# Designing a minibinder against TctD

A proline, its ring locked to the backbone, sits in a loop of the transcriptional regulatory protein TctD, near helices carrying both greasy and charged side chains. What should a 79-residue minibinder offer this surface? Every structure and binding effect here is a computer prediction, with nothing measured.

Target: MRILIAEDDSILADALTRSLRQGGYAVDHVKTGLEADSALCAQTFDLLILDLGLPRLPGHEVLRRLRARNSHLPVLILTASDSVDARVKGLDLGADDYMAKPFALAELEARVRALTRRGAGADAARRGRRLDGHPSRPAQLRPGRTNRLYQ

Starting binder: MSEEAKIVKNIIKSFIETYGIKNEEDLIYWFGDPGSEDEFDVFKAILRQFLKREGYEEYFKYVDNVTFEEYLEILEELQ

Here is the predicted structure of the unmutated complex.
Amino acid sequence: MRILIAEDDSILADALTRSLRQGGYAVDHVKTGLEADSALCAQTFDLLILDLGLPRLPGHEVLRRLRARNSHLPVLILTASDSVDARVKGLDLGADDYMAKPFALAELEARVRALTRRGAGADAARRGRRLDGHPSRPAQLRPGRTNRLYQ
Amino acid sequence: MSEEAKIVKNIIKSFIETYGIKNEEDLIYWFGDPGSEDEFDVFKAILRQFLKREGYEEYFKYVDNVTFEEYLEILEELQ
Repeated sequence: MRILIAEDDSILADALTRSLRQGGYAVDHVKTGLEADSALCAQTFDLLILDLGLPRLPGHEVLRRLRARNSHLPVLILTASDSVDARVKGLDLGADDYMAKPFALAELEARVRALTRRGAGADAARRGRRLDGHPSRPAQLRPGRTNRLYQ
Repeated sequence: MSEEAKIVKNIIKSFIETYGIKNEEDLIYWFGDPGSEDEFDVFKAILRQFLKREGYEEYFKYVDNVTFEEYLEILEELQ
């Protein structure tokens, strides 16, 4: 699983990169929308984590270009804006999910797992008959992030 | 603790109140393992995003310069 992080805050990007690599993902990082667009054209990824406030090319334009190329790449938006309008615009442009900053590390990790699992499930459904289990099984959540005493 | 560490303590207290952090499990949910020096970067990154949202970017230097040991001491005092 290979993730592209498009984020101009290098402290946040480095922290996320380290955390996601510990989760077993290959992670690439770019700081501008132009670099993000170039990487998306040149390479294959399993998830894009996209900040809307990128310099050079706004994140909305990165997403618009991506979808104009008929890409179904899952996209998670990170945004400083809590406004309903910004969230709706991102989703209308074809983002799969969003998170406001600041966000909990565990919530980001869970959304990353869900989005990479959805992509795998969609691929499986497109190739053949649906099998019971893998993309739809809640029991695939990591036990170490869930306190069993509270279930 | 230093005056700078006291400023960070107040920032963390404000964060805790804002997001309803009640216990160690909530801290792990937000920041990862507080006993891990490697995950201390996650704490700094998230706390900087909180300050940015609140319009307090001038306080980044305090978060950037807080030590892991000061962070652990602050968490102990806030229990």

At the start, the binder's second helix lays Tyr29 and Trp30 along target residues Pro102 to Ala106, with hydrogen bonds between the backbones. Its third helix covers target Ile11, Leu12 and Leu105 and forms salt bridges to Arg18 and Asp82. Each trial mutates the reference, the best binder so far.

## Trial 1: W30Y and D41E

Q: What is the predicted effect of W30Y with D41E on binding?

A: Negative, and strongly so. Binder Trp30 rests on target Pro102, Phe103 and Ala104, whereas the smaller tyrosine misses the proline. Glu41 loses the salt bridge that aspartate makes with target Arg18, and the binder shifts. Either loss could matter.

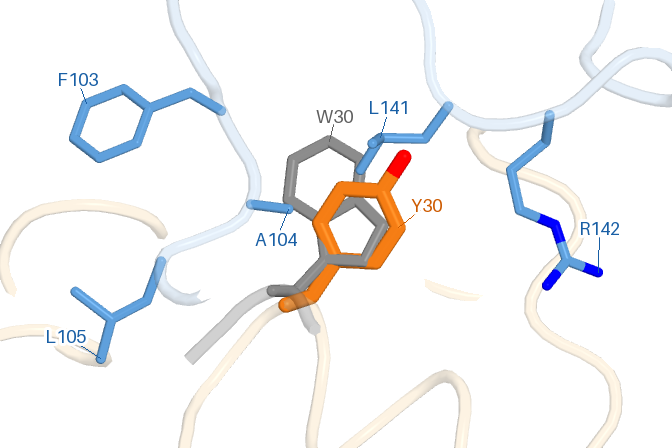
W30Y near target Phe103, Ala104 and Leu105, old binder overlaid on the new pose, with the old side chain gray, the new orange and the target blue. The close-ups each come from a single predicted structure, whose polar contacts are dashed; the discussion ignores those that don't recur across predictions.

## Trial 2: Q49M and R53K

Q: What happens to predicted binding with Q49M and R53K?

A: It goes up. On the third helix, Met49 gives up glutamine's hydrogen bond to target Asp9, keeps Leu12, Lys101 and Pro102, and adds Phe103. Lys53, like arginine, pairs with target Asp82. Flexible, nonpolar methionine plausibly suits this greasy patch, though the mutations are not tested apart. Both enter the reference.

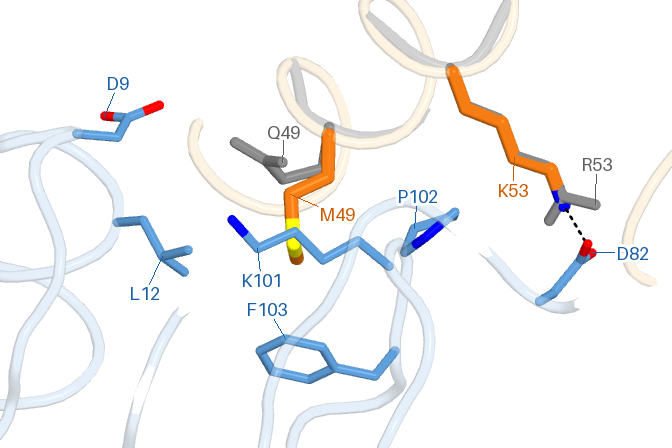
Q49M and R53K among target Asp9, Leu12, Asp82, Pro102 and Phe103.

## Trial 3: Y19Q and A45G

Q: Is the Y19Q, A45G variant expected to retain less affinity than the reference?

A: Yes, far less. Tyr19, on the binder's first helix, leans on target Pro102, and Ala45 on target Ile11 and Leu12. Their replacements only graze these partners, and glycine may also loosen the helix.

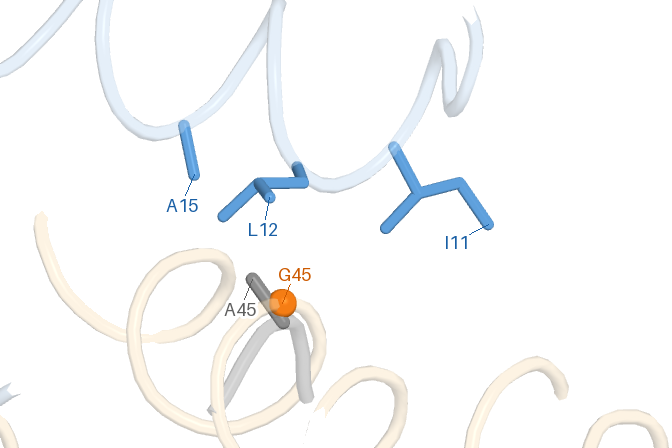
A45G opposite target Ile11, Leu12 and Ala15.

## Trial 4: F50W and K53D

Q: True or false: F50W with K53D weakens predicted binding.

A: True. Binder Trp50 reaches target Pro102 better than phenylalanine does, and Asp53 hydrogen-bonds to target Ser81. But the salt bridge to target Asp82 gives way to neighbouring negative charges, which probably outweighs those gains.

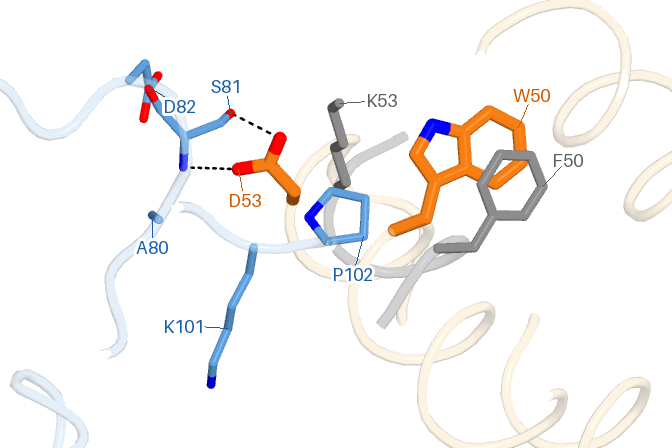
F50W and K53D beside target Ser81, Asp82 and Pro102.

## Trial 5: I46F and R48Q

Q: Do I46F and R48Q reduce the modelled affinity?

A: Yes, sharply. Binder Phe46 presses on target Leu16, Phe103 and Leu105, making more contact than isoleucine. Gln48, however, loses arginine's salt bridge to target Asp9 and most of its contact with Ile11. The binder moves, parting Trp30 from target Pro102, so the added bulk may disturb packing elsewhere.

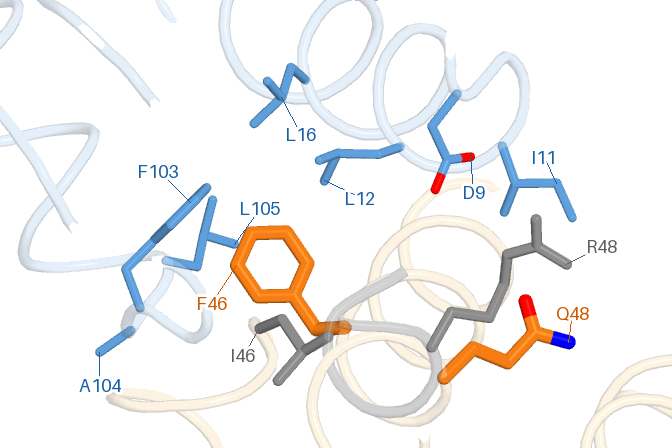
I46F and R48Q with target Asp9, Ile11, Leu16, Phe103 and Leu105.

## Trial 6: E25L and F31Y

Q: How would you sum up the computed effect of E25L with F31Y?

A: Strongly negative. On the second helix, position 25 makes no lasting target contact either way, and both rings at 31 merely brush target Leu105. The binder shifts and its Asp41 leaves target Ala15, but the contacts do not explain so large a drop.

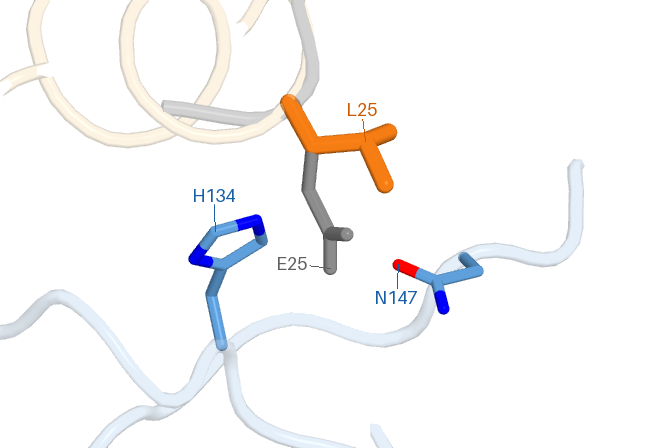
E25L with target His134 and Asn147, old binder overlaid on the new pose.

## Trial 7: F31N and K53I

Q: Where does predicted binding go with F31N and K53I?

A: Far down, and the model cannot place the binder reliably. Isoleucine cannot replace Lys53's salt bridge to target Asp82. Binder Phe31 hardly meets the target, so its ring may instead support the binder's own fold.

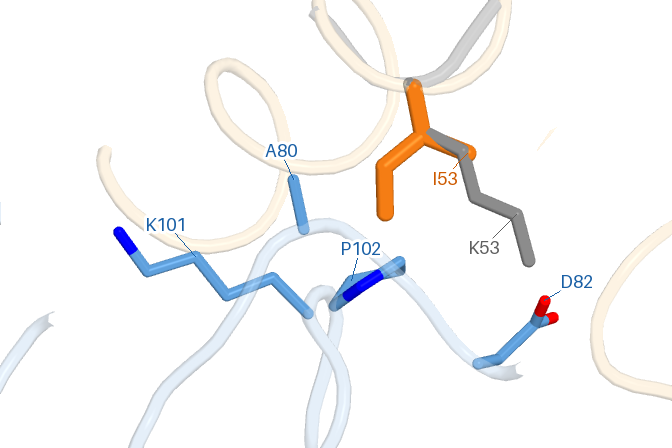
K53I near target Asp82, Lys101 and Pro102, overlaid on the earlier pose.

## Trial 8: Y29F and M49R

Q: Does the Y29F, M49R variant keep less predicted affinity than the reference?

A: Yes, much less, with no trustworthy arrangement of the complex. Binder Tyr29, which lies against target Ala104 and Ala106, loses only a hydroxyl. Arg49 brings positive charge to methionine's greasy patch beside target Lys101, making it the likelier culprit.

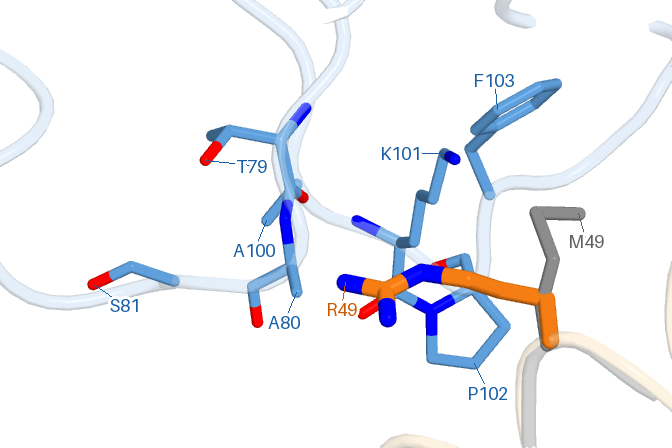
M49R near target Lys101, Pro102 and Phe103, overlaid on the earlier pose.

## Trial 9: E39M and V42W

Q: True or false: E39M with V42W makes a weaker binder in the model.

A: False, it makes a stronger one. On the third helix, Val42 rests only on target Leu105. Tryptophan spreads across Leu12, Ala15, Leu16, Phe103, Leu105 and Leu108 and hydrogen-bonds to Ser19, apparently filling a hydrophobic pocket. Binder Glu39 skims target Gln22, and Met39 finds no consistent partner here, so the gain probably comes from tryptophan. Both join the reference.

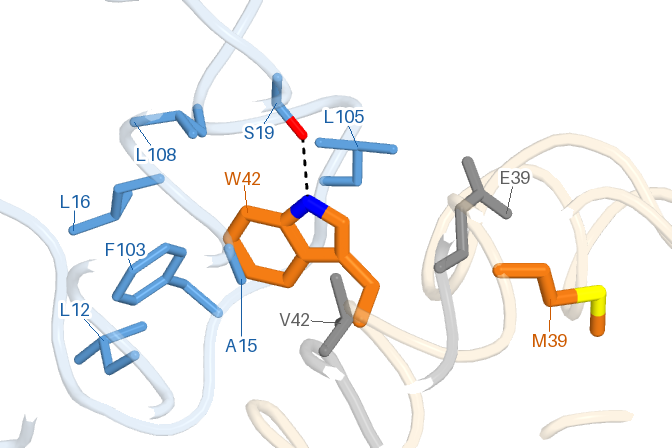
E39M and V42W with target Leu12, Leu16, Ser19, Phe103, Leu105 and Leu108.

## Trial 10: F15R and W42R

Q: Do F15R and W42R lower the expected affinity?

A: Yes, greatly, and the binder's placement becomes uncertain. Binder Phe15 covers target Pro102, while Trp42 occupies the leucine-lined pocket. Arginine presumably suits such nonpolar surroundings poorly, since burying a charge is costly.

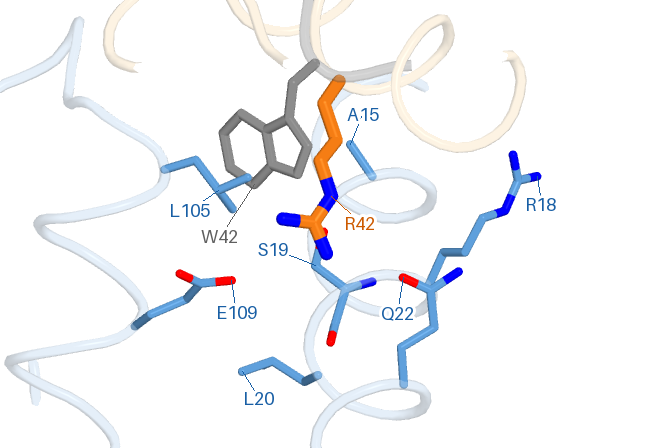
W42R near target Ala15, Arg18, Ser19 and Leu105, overlaid on the earlier pose.

## Trial 11: W30F and D41K

Q: What is the modelled effect of W30F with D41K, briefly?

A: Very negative. Binder Phe30 keeps target Ala104 but loses Pro102, Phe103 and the backbone bond to Leu105. Lys41 trades aspartate's salt bridge with target Arg18 for one with Asp14. The binder shifts, and Trp42 loses target Leu12 and Ser19. As with tyrosine, a smaller ring at 30 seems insufficient, though both trials also change 41.

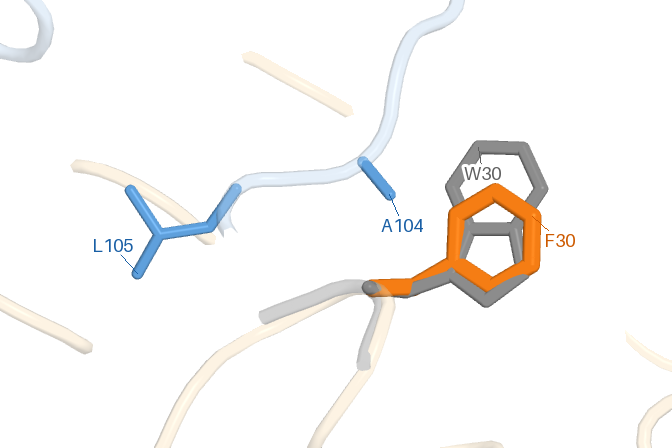
W30F beside target Ala104 and Leu105, old binder overlaid on the new pose.

## Trial 12: W42L and A45Y

Q: What becomes of predicted binding with W42L and A45Y?

A: It falls steeply. Of tryptophan's pocket partners, Leu42 keeps only target Ala15 and Leu105. Tyr45 reaches beyond alanine's Leu12 contact to target Asp9 and Lys101, but the binder moves and its Arg48 leaves target Ile11. Bulk at 45 apparently cannot replace bulk at 42.

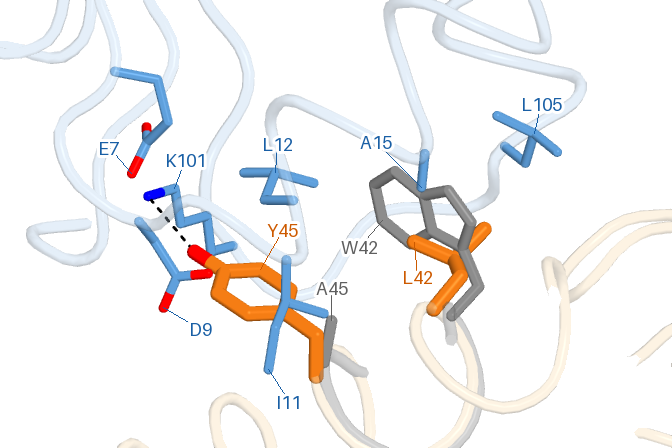
W42L and A45Y with target Asp9, Leu12, Ala15, Lys101 and Leu105, old binder overlaid on the new pose.

## Trial 13: T18W and K53E

Q: Is the T18W, K53E variant predicted to hold less affinity than the reference?

A: Yes, less. On the first helix, Trp18 reaches target Arg142 and Arg145, where threonine has no regular contact. Lys53 only skirts target Asp82 in this reference, and glutamate bonds to Ser81 instead. Binder Trp42 loses its bond to target Ser19 as the binder shifts. An acid near Asp82 may again be unwelcome.

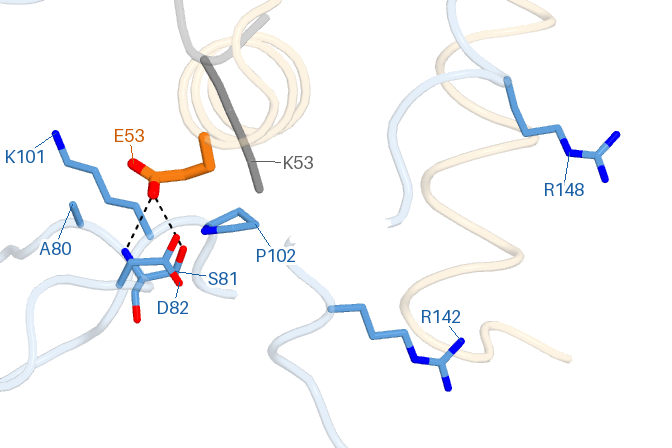
K53E near target Ala80, Ser81, Asp82 and Lys101.

## Trial 14: M49Y and F50W

Q: True or false: M49Y with F50W weakens computed binding.

A: True, by a wide margin. Trp50 again gains target Pro102, but Tyr49 loses methionine's contacts with target Leu12 and Phe103. Binder Trp42 also slips from target Leu12 and Ser19. A rigid ring may not fit where methionine bends.

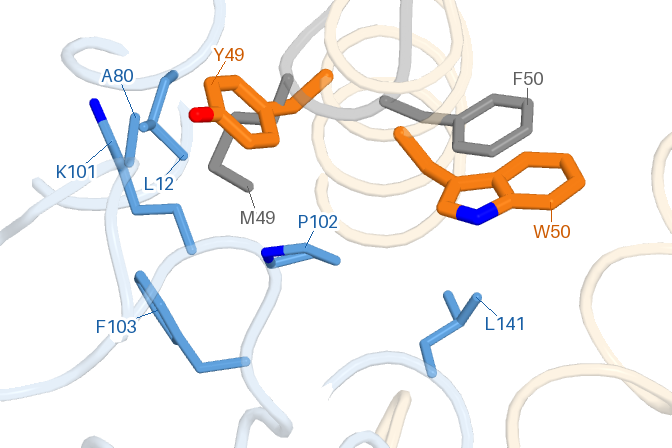
M49Y and F50W among target Leu12, Lys101, Pro102 and Phe103.

## Trial 15: K9L and D41I

Q: Do K9L and D41I reduce the predicted affinity?

A: No, they raise it. Position 9, on the first helix, has no settled target contact before or after. Ile41 abandons aspartate's salt bridge to target Arg18 and rests on Ala15, while binder Lys53 regains target Asp82. Nonpolar packing beside Trp42 may repay the lost charge pair. Both mutations enter the reference.

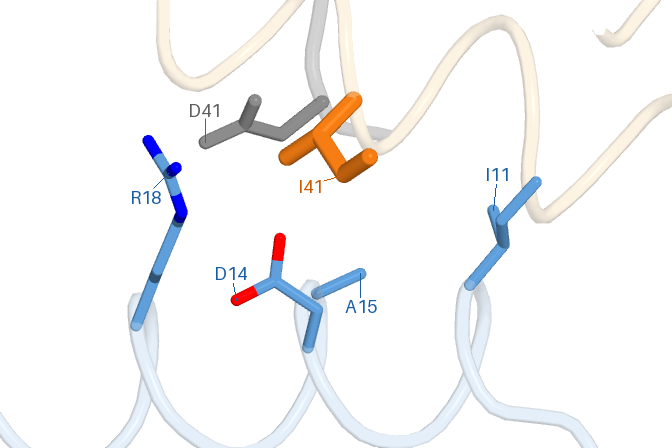
D41I facing target Ile11, Asp14, Ala15 and Arg18.

## Trial 16: K44L and M49Y

Q: In short, what is the predicted effect of K44L with M49Y?

A: Heavily negative. Leu44 loses lysine's faint contact with target Ile11. Tyr49 again misses target Leu12 and Phe103, and binder Trp42 again leaves Leu12. The repetition points toward tyrosine, although it is never tested alone.

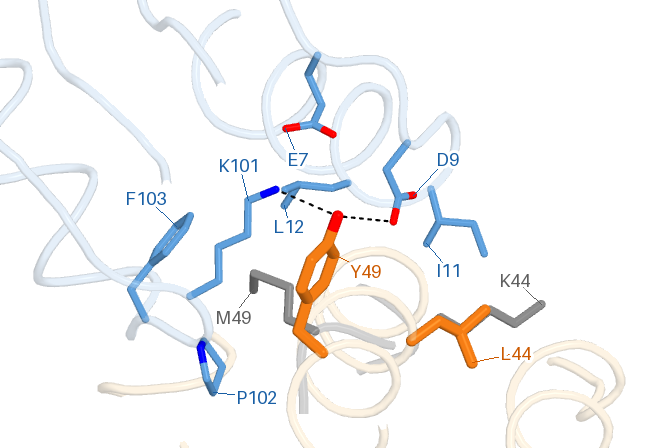
K44L and M49Y with target Ile11, Leu12, Lys101, Pro102 and Phe103.

## The best design

The best design carries K9L, E39M, D41I, V42W, Q49M and R53K. It is predicted to bind far better than the start, with a confidently modelled interface.

Final binder: MSEEAKIVLNIIKSFIETYGIKNEEDLIYWFGDPGSEDMFIWFKAILRMFLKKEGYEEYFKYVDNVTFEEYLEILEELQ

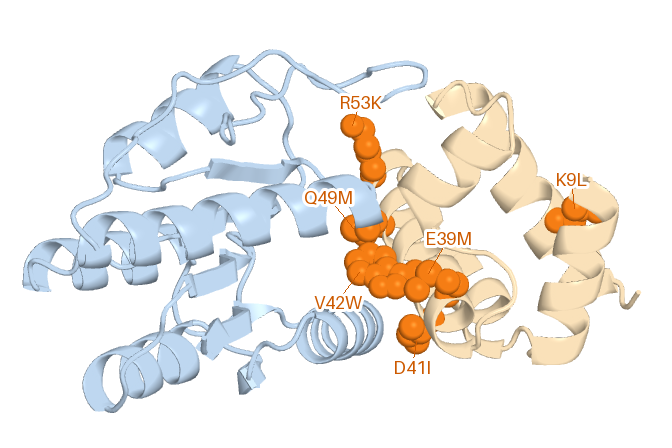
The final complex, target pale blue and binder pale orange, with side chains that differ from the start as orange spheres.

## What this target wants

The predictions favor a hydrophobic centre: binder Trp42 in the pocket of target Leu12, Leu16, Phe103 and Leu105, flexible Met49 between Leu12 and Pro102, small Ala45 against Leu12, and nonpolar Ile41 on Ala15. They also favor aromatic cover for target Pro102 from binder Phe15, Tyr19 and Trp30, with Tyr29 and Trp30 bonding to the target's backbone.

Charge appears best at the rim, where binder Arg48, Lys53 and Asp38 meet target Asp9, Asp82 and Arg18, respectively. Since the mutations come in pairs, individual preferences remain inferences. Still, the predictions argue against arginine at binder positions 42 or 49, tyrosine at 49, smaller rings at 30, acids at 53, and replacing Phe31 or Ala45.